# Mutating a nanobody against a DUF3848 protein

The starting nanobody covered a largely helical surface of a DUF3848 domain-containing protein from Eubacteriales, where hydrophobic side chains lay beside acidic ones.

Target: MTKNEILNHKVWQKMQAELDSFISEFKTKPPGELIESAYELIYKQDILQSFDFDVDGNYPLTDEQAKALLSMKNPLDYLYQEWLDYDDSVLDTLRQSNDFAIDKQIERLKTRAEKEREVR

Starting nanobody: EVQLVESGGGLVQPGRSLTLSCAASGFDVYTYFTGWYRQAPGKQRELVAAIRSRSTLYADSVKGRFTISRDNAKNSIYLQMNSLRPEDTALYYCARVTKSRSGLFDIVWGQGTQVTVSS

The two are predicted to dock like this:
Amino acid sequence: MTKNEILNHKVWQKMQAELDSFISEFKTKPPGELIESAYELIYKQDILQSFDFDVDGNYPLTDEQAKALLSMKNPLDYLYQEWLDYDDSVLDTLRQSNDFAIDKQIERLKTRAEKEREVR
Amino acid sequence: EVQLVESGGGLVQPGRSLTLSCAASGFDVYTYFTGWYRQAPGKQRELVAAIRSRSTLYADSVKGRFTISRDNAKNSIYLQMNSLRPEDTALYYCARVTKSRSGLFDIVWGQGTQVTVSS
Repeated sequence: MTKNEILNHKVWQKMQAELDSFISEFKTKPPGELIESAYELIYKQDILQSFDFDVDGNYPLTDEQAKALLSMKNPLDYLYQEWLDYDDSVLDTLRQSNDFAIDKQIERLKTRAEKEREVR
Repeated sequence: EVQLVESGGGLVQPGRSLTLSCAASGFDVYTYFTGWYRQAPGKQRELVAAIRSRSTLYADSVKGRFTISRDNAKNSIYLQMNSLRPEDTALYYCARVTKSRSGLFDIVWGQGTQVTVSS
């Protein structure tokens, strides 16, 4: 196996072990506490599966990316916490900013056209 | 507007099957955590099954008997309930769970559909 293939396999093993540990803890939780834990479990499963490590011949990480993840105690939890910090309203915020900026330019063009007519 | 509409509940005998449906509007069921919860009288609402993208999750009490599935074209999720027991009697809710900015979860619930398993 190449160095890259070994690194990818190590990341996969580490994240799978981390997920298995979380599943074991999840099973000990009272039913009334399961909403947040269910969200966390399904998203951690999705994060791990998103790499497609289990597809033959697929090594999705560069050496640098793999080493970065391996440097962490709990890389799967790191990716999950980064997901929680992701502002999933960014598209709405950008859309609003774009609309505002476009409206400003429309008004500038109208003002410039008026002033040019007044000069003459 | 986000809406979830459940259907398919009813009265059935133990050991029989039911299929619950949840039609979603205002969001894409593939992208978001969507699932089934149930509440029996005098009990807390509890997870039954959830689905997002390619991932599924089941409560231990229903594993092997219930199956969650999704039809992206109809923007709907389903709960196939086999080998029903009296303990499965509950009001079943479809839900979408998202993270809010305050670090809490935003949950959109359907109205619920009653499943009663009785001889």

Structures and outcomes alike were computed, not measured, so every binding verdict is a prediction. Numbering is sequential along each chain, not an antibody scheme. Each variant was compared with the parent sequence, the best nanobody so far, and only improvements were carried forward.

## 1. Phe33Leu and Arg52His

CDR1's Phe33 lay against target Ala38, Tyr39 and Ile42. CDR2's Arg52 hydrogen-bonded to target Tyr43 and salt-bridged Asp46. The variant was predicted to bind about equally well. Leucine lost target Ala38, while histidine met Ile42 and hydrogen-bonded to Tyr43 and Asp46, perhaps offsetting the missing salt bridge.

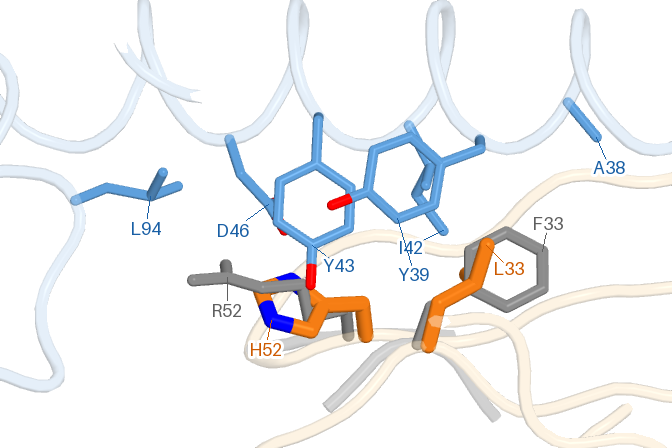
Phe33Leu and Arg52His near target Tyr39, Ile42, Tyr43 and Asp46, with old side chains gray, new ones orange and target residues blue. Dashes in these pictures mark polar contacts in a single prediction; the text counts only contacts that most of the models share.

## 2. Arg52Phe and Thr98Phe

Arg52 engaged target Tyr43 and Asp46, while CDR3's Thr98 grazed target Tyr39. This pair hurt predicted binding. No reliable pose emerged, though phenylalanine could not have supplied arginine's charge or hydrogen bonds.

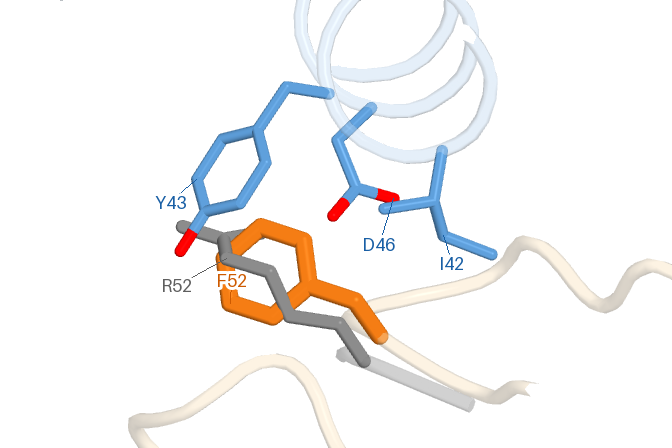
Arg52Phe, laid onto the parent's pose, near target Ile42, Tyr43 and Asp46.

## 3. Thr56His and Val97Trp

CDR2's Thr56 hydrogen-bonded through its backbone to target Gln45, and CDR3's Val97 rested on target Ile35 and Tyr39. The bottom line was poorer predicted binding. The pose was uncertain, but tryptophan may have been too bulky.

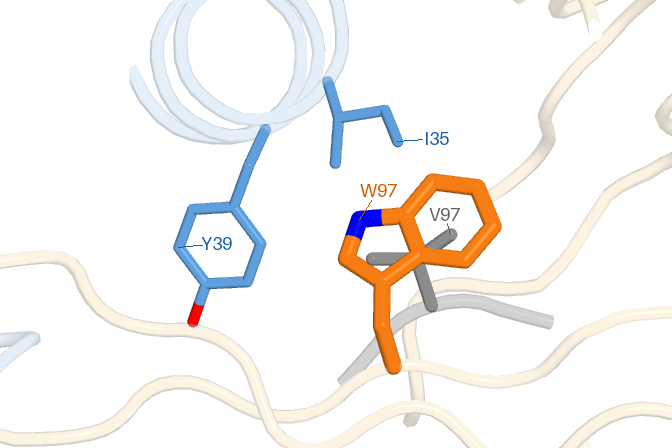
Val97Trp beside target Ile35 and Tyr39.

## 4. Ala50Val and Val97Ile

CDR2's Ala50 brushed target Ile42, while Val97 met target Ile35 and Tyr39. Modelled binding deteriorated versus the parent sequence. Both side chains grew, so crowding was plausible, though no dependable structure confirmed it.

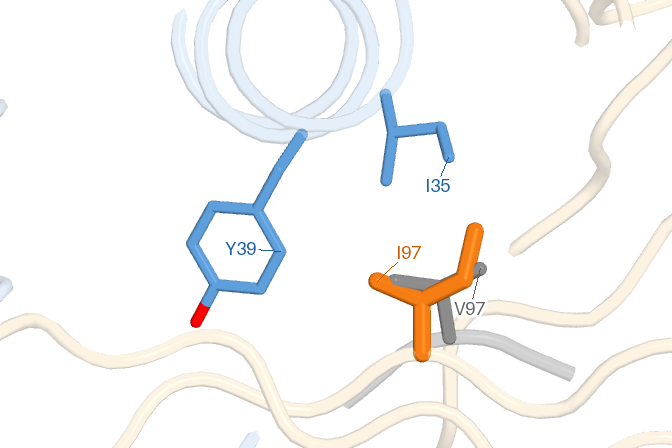
Val97Ile beside target Ile35 and Tyr39.

## 5. Arg52Trp and Lys99Phe

Arg52 paired with target Asp46, and CDR3's Lys99 leaned on target Leu84. The expectation was weaker binding. The variant could not be placed reliably, but removing two positive charges probably suited this acidic target poorly.

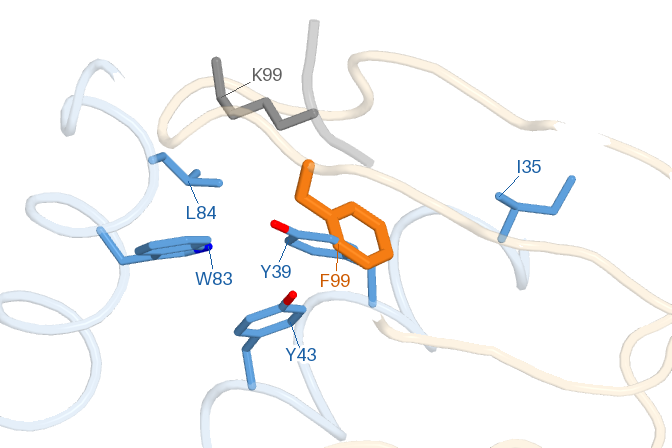
Lys99Phe, laid onto the parent's pose, near target Tyr39, Trp83 and Leu84.

## 6. Tyr32Phe and Leu57Arg

CDR1's Tyr32 skimmed target Tyr43, while CDR2's Leu57 nestled among target Phe26, Ala38 and Leu41. Prediction placed the variant below the parent sequence. Its pose was unresolved, but burying arginine's charge in a hydrophobic patch was a likely cost.

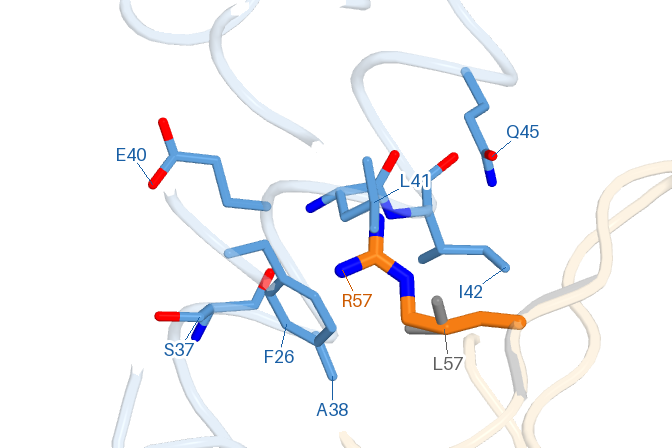
Leu57Arg, laid onto the parent's pose, near target Phe26, Ala38 and Leu41.

## 7. Ser53Arg and Lys99His

CDR2's Ser53 lightly touched target Asp46, and Lys99 contacted target Leu84. The variant was predicted to bind better and became the parent sequence.

Arg53 only grazed target Asp92. His99 hydrogen-bonded to target Tyr39, Trp83, Asp88 and the Tyr86 backbone, and paired backbones with Asp88. Binder Tyr32 and Thr98 also settled against target Asp88. The compact, polar histidine may have anchored this target loop, although neither mutation was tested alone.

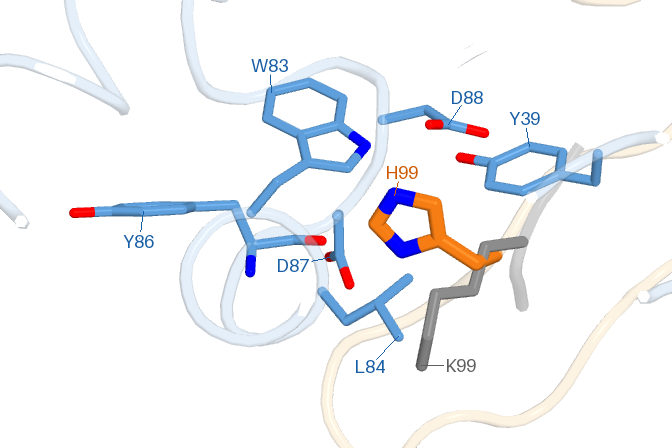
Lys99His among target Tyr39, Trp83, Leu84, Tyr86 and Asp88.

## 8. Tyr32Gln

Tyr32 now rested against target Asp88. The mutation helped predicted binding and was kept. Gln32 hydrogen-bonded to the backbone of target Asp88 and Ser89, suggesting that a flexible amide suited this loop better than a ring. Binder Arg53 gained a salt bridge to target Asp92, while binder His99 lost its hydrogen bond to target Tyr39.

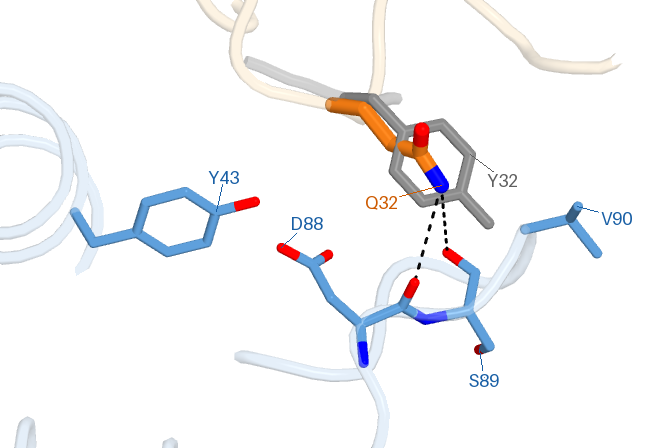
Tyr32Gln near target Tyr43, Asp88 and Ser89.

## 9. Thr31Asp

CDR1's Thr31 made glancing contact with target Tyr43, Val90 and Asp92. On balance, predicted binding was unaffected. Asp31 merely brushed target Tyr43 and Leu91, probably too peripheral to matter much.

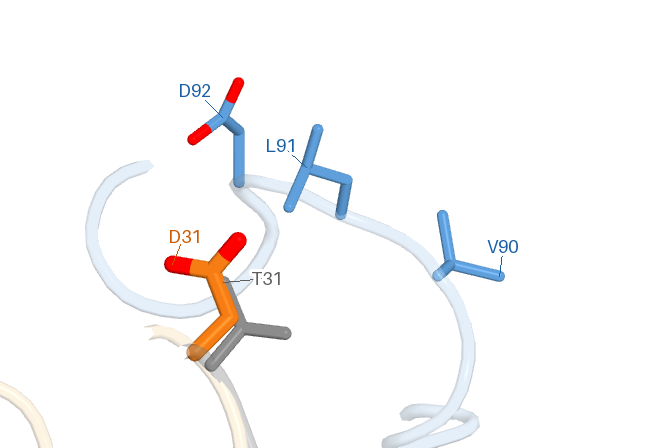
Thr31Asp near target Val90, Leu91 and Asp92.

## 10. Arg52His

Arg52 now touched target Ile42, hydrogen-bonded to Tyr43 and salt-bridged Asp46 and Asp92. Computed binding deteriorated relative to the parent sequence. Histidine kept the Tyr43 bond but neither bridge. Unlike in variant 1, it made no hydrogen bond to target Asp46 and had an extra bridge to replace, which may explain the different outcomes.

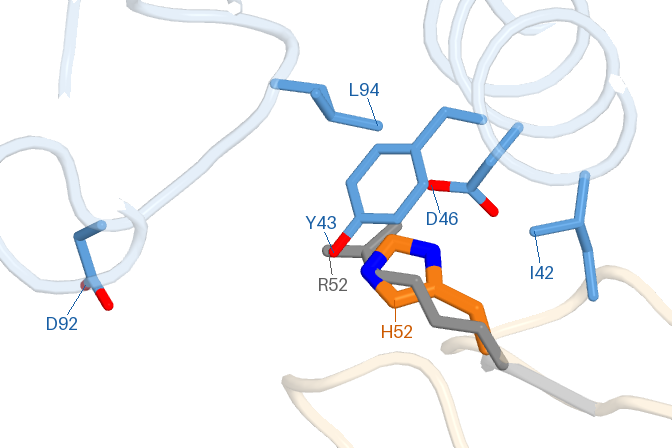
Arg52His near target Tyr43, Asp46 and Asp92.

## 11. Arg101Asn

CDR3's Arg101 lay along target Asp85, Tyr86 and Asp87, its backbone hydrogen-bonding to Asp87. The mutation was expected to leave binding about unchanged. Asparagine lost that bond and Asp85 but still met target Tyr86 and Asp87, suggesting the charge was dispensable.

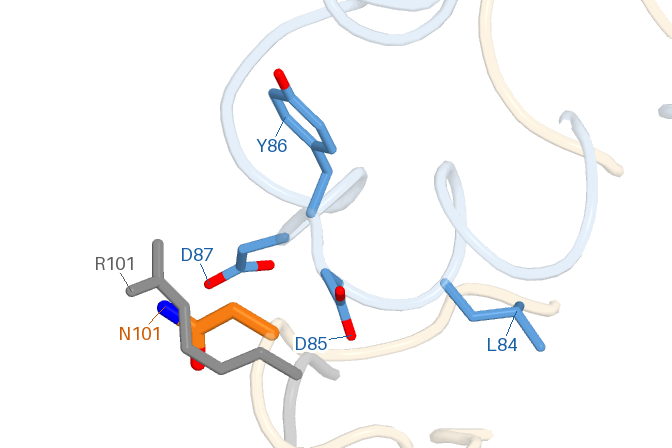
Arg101Asn beside target Asp85, Tyr86 and Asp87.

## 12. His99Arg and Phe105Leu

His99 touched target Tyr39 and Leu84 and paired backbones with Asp88. CDR3's Phe105 covered target Glu36 and Tyr39. Prediction placed the variant far below the parent sequence. Arg99 salt-bridged target Asp88 but lost the backbone pairing and Tyr39 contact, while Leu105 kept phenylalanine's partners. Either the altered loop contacts or the missing aromatic ring could have been responsible.

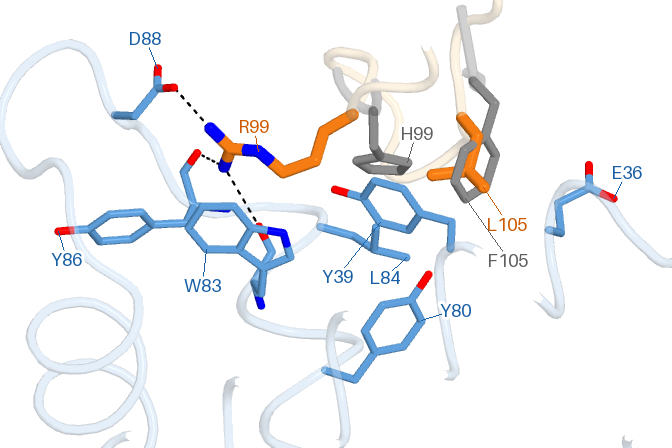
His99Arg and Phe105Leu near target Glu36, Tyr39, Leu84 and Asp88.

## 13. Ser55Leu and Thr56Tyr

CDR2's Ser55 touched target Ile42 and hydrogen-bonded to Asp46 and Gln49, while Thr56 skimmed target Ile42 and Gln45. The variant was predicted to bind far worse. No trustworthy pose resulted, leaving serine's lost hydroxyl and the added bulk as possible causes.

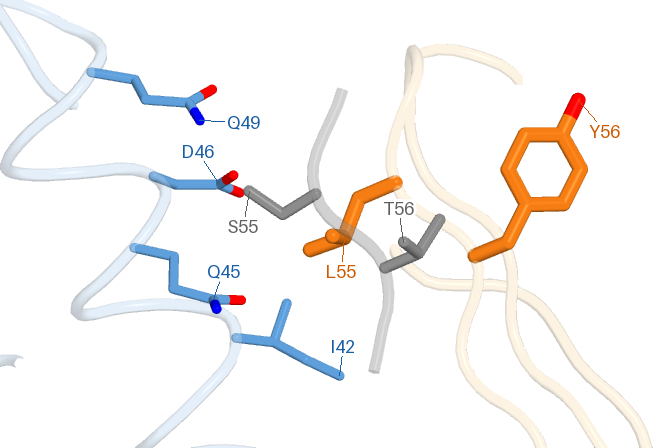
Ser55Leu and Thr56Tyr near target Ile42, Gln45, Asp46 and Gln49.

## 14. Ser100Asp and Phe105Tyr

CDR3's Ser100 grazed target Leu84, Tyr86 and Asp87, and Phe105 lay on target Glu36 and Tyr39. These mutations hurt modelled binding. Both positions kept their partners, so their contacts gave no clear explanation, although Asp100 may have repelled target Asp87.

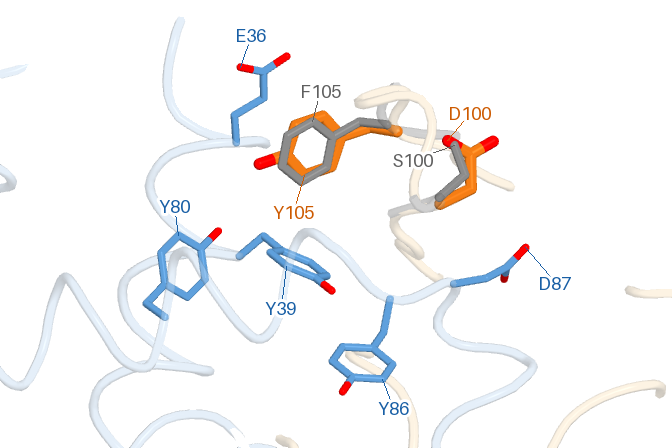
Ser100Asp and Phe105Tyr near target Glu36, Tyr39 and Asp87.

## 15. Thr31Asp and Ile107Val

Thr31 bordered target Tyr43, Val90 and Asp92, and CDR3's Ile107 pressed on target Ile35. The result was improved predicted binding, and both mutations entered the parent sequence.

Asp31 stayed peripheral and Val107 retained target Ile35. Binder framework residues Tyr37 and Arg45 gained hydrogen bonds to the target's Glu33 backbone, while contacts with target Leu34 were lost. Since Thr31Asp alone had been neutral, the smaller valine, alone or with Asp31, may have let the framework resettle.

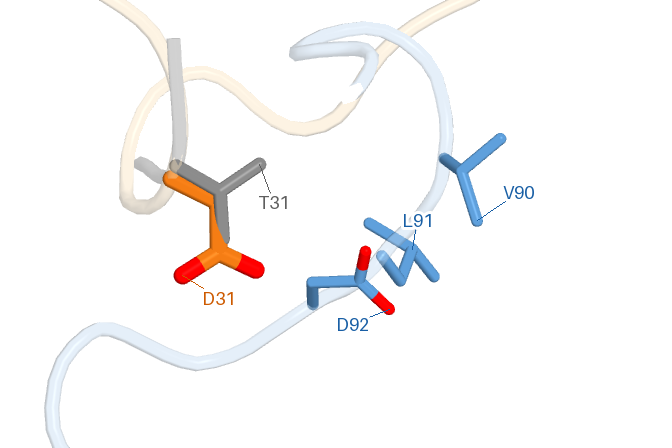
Thr31Asp beside target Val90, Leu91 and Asp92.

## 16. Arg54Glu

CDR2's Arg54 salt-bridged target Asp52 and hydrogen-bonded to the Gln49 backbone. The charge reversal was expected to leave binding much the same. Glutamate lost both interactions and only brushed target Asp46 and Gln49, so the contacts did not explain this tolerance.

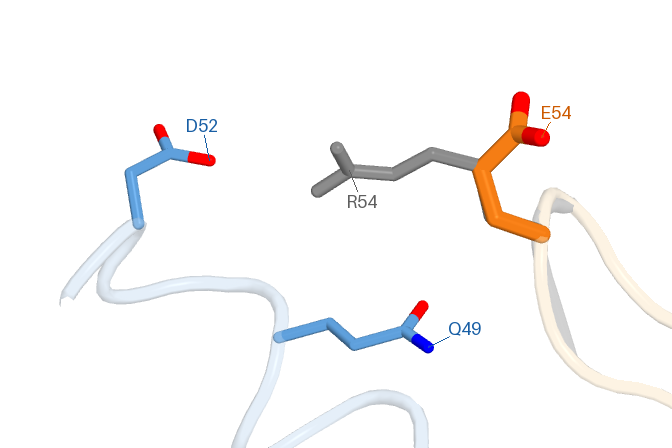
Arg54Glu near target Gln49 and Asp52.

## 17. Thr98Ile and Ser100Arg

Thr98 rested on target Asp88, and Ser100 skirted target Leu84, Tyr86 and Asp87. Prediction placed the variant about level with the parent sequence. Ile98 kept threonine's contact and Arg100 scarcely reached target Asp87, so the added charge apparently found no firm partner.

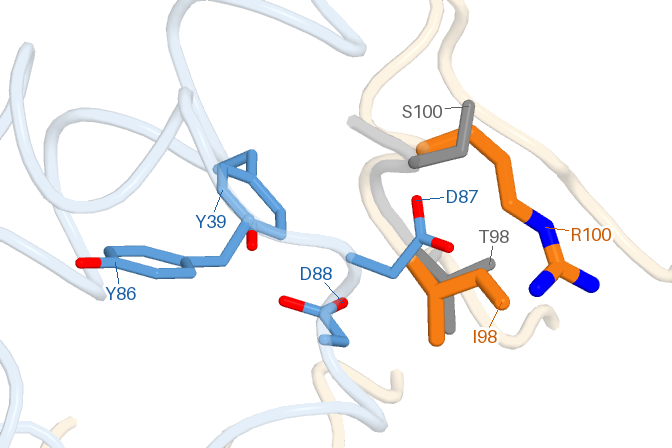
Thr98Ile and Ser100Arg near target Tyr86, Asp87 and Asp88.

## 18. Arg101Trp

Arg101 contacted target Tyr86 and Asp87, its backbone hydrogen-bonding to the latter. Predicted binding deteriorated versus the parent sequence. Tryptophan lost that bond and the Tyr86 contact. The tolerated asparagine had also lost the bond, making bulk or separation from target Tyr86 the likelier cause.

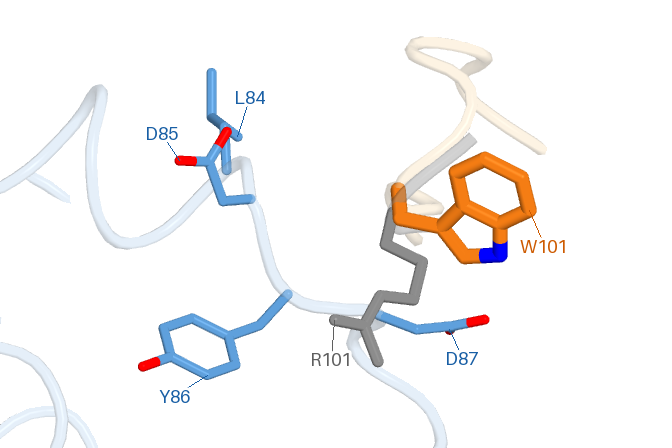
Arg101Trp beside target Asp85, Tyr86 and Asp87.

## What the predictions favored

Variant 15 was best overall, carrying Thr31Asp, Tyr32Gln, Ser53Arg, Lys99His and Ile107Val. It was predicted to bind far better than the starting nanobody, with moderate confidence in its modelled interface.

Final nanobody: EVQLVESGGGLVQPGRSLTLSCAASGFDVYDQFTGWYRQAPGKQRELVAAIRRRSTLYADSVKGRFTISRDNAKNSIYLQMNSLRPEDTALYYCARVTHSRSGLFDVVWGQGTQVTVSS

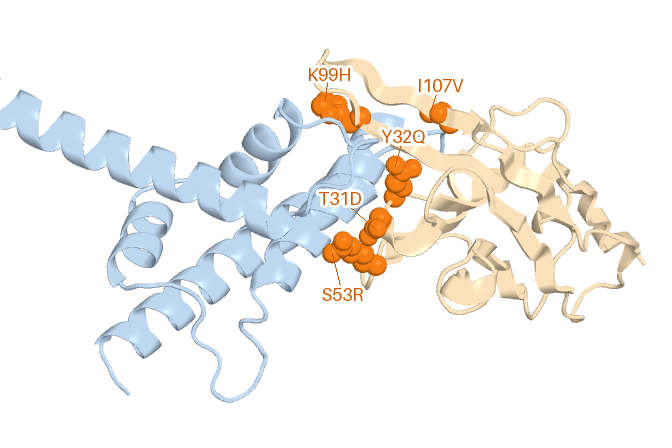
The final complex, with the target pale blue, the binder pale orange and side chains differing from the start as orange spheres.

The predictions favored a hydrophobic center, with binder Phe33, Leu57, Val97, Phe105 and Val107 covering target Ile35, Ala38, Tyr39 and Ile42. Beside it, target Asp46 was best served by a positive Arg52 and a small, hydrogen-bonding Ser55 on the binder. The target loop around Asp88 favored polar binder residues, Gln32 and His99, able to engage its backbone. The binder's framework added backbone bonds at target Gly32 and Glu33.

Binder positions 31, 54 and 101 tolerated changes in charge. The predictions argued against tryptophan at 101 and, on evidence from paired mutations only, against large aromatics at 52, extra bulk at 50, 55, 56 or 97, charge at 57, phenylalanine or arginine at 99, aspartate at 100, and replacing Phe105.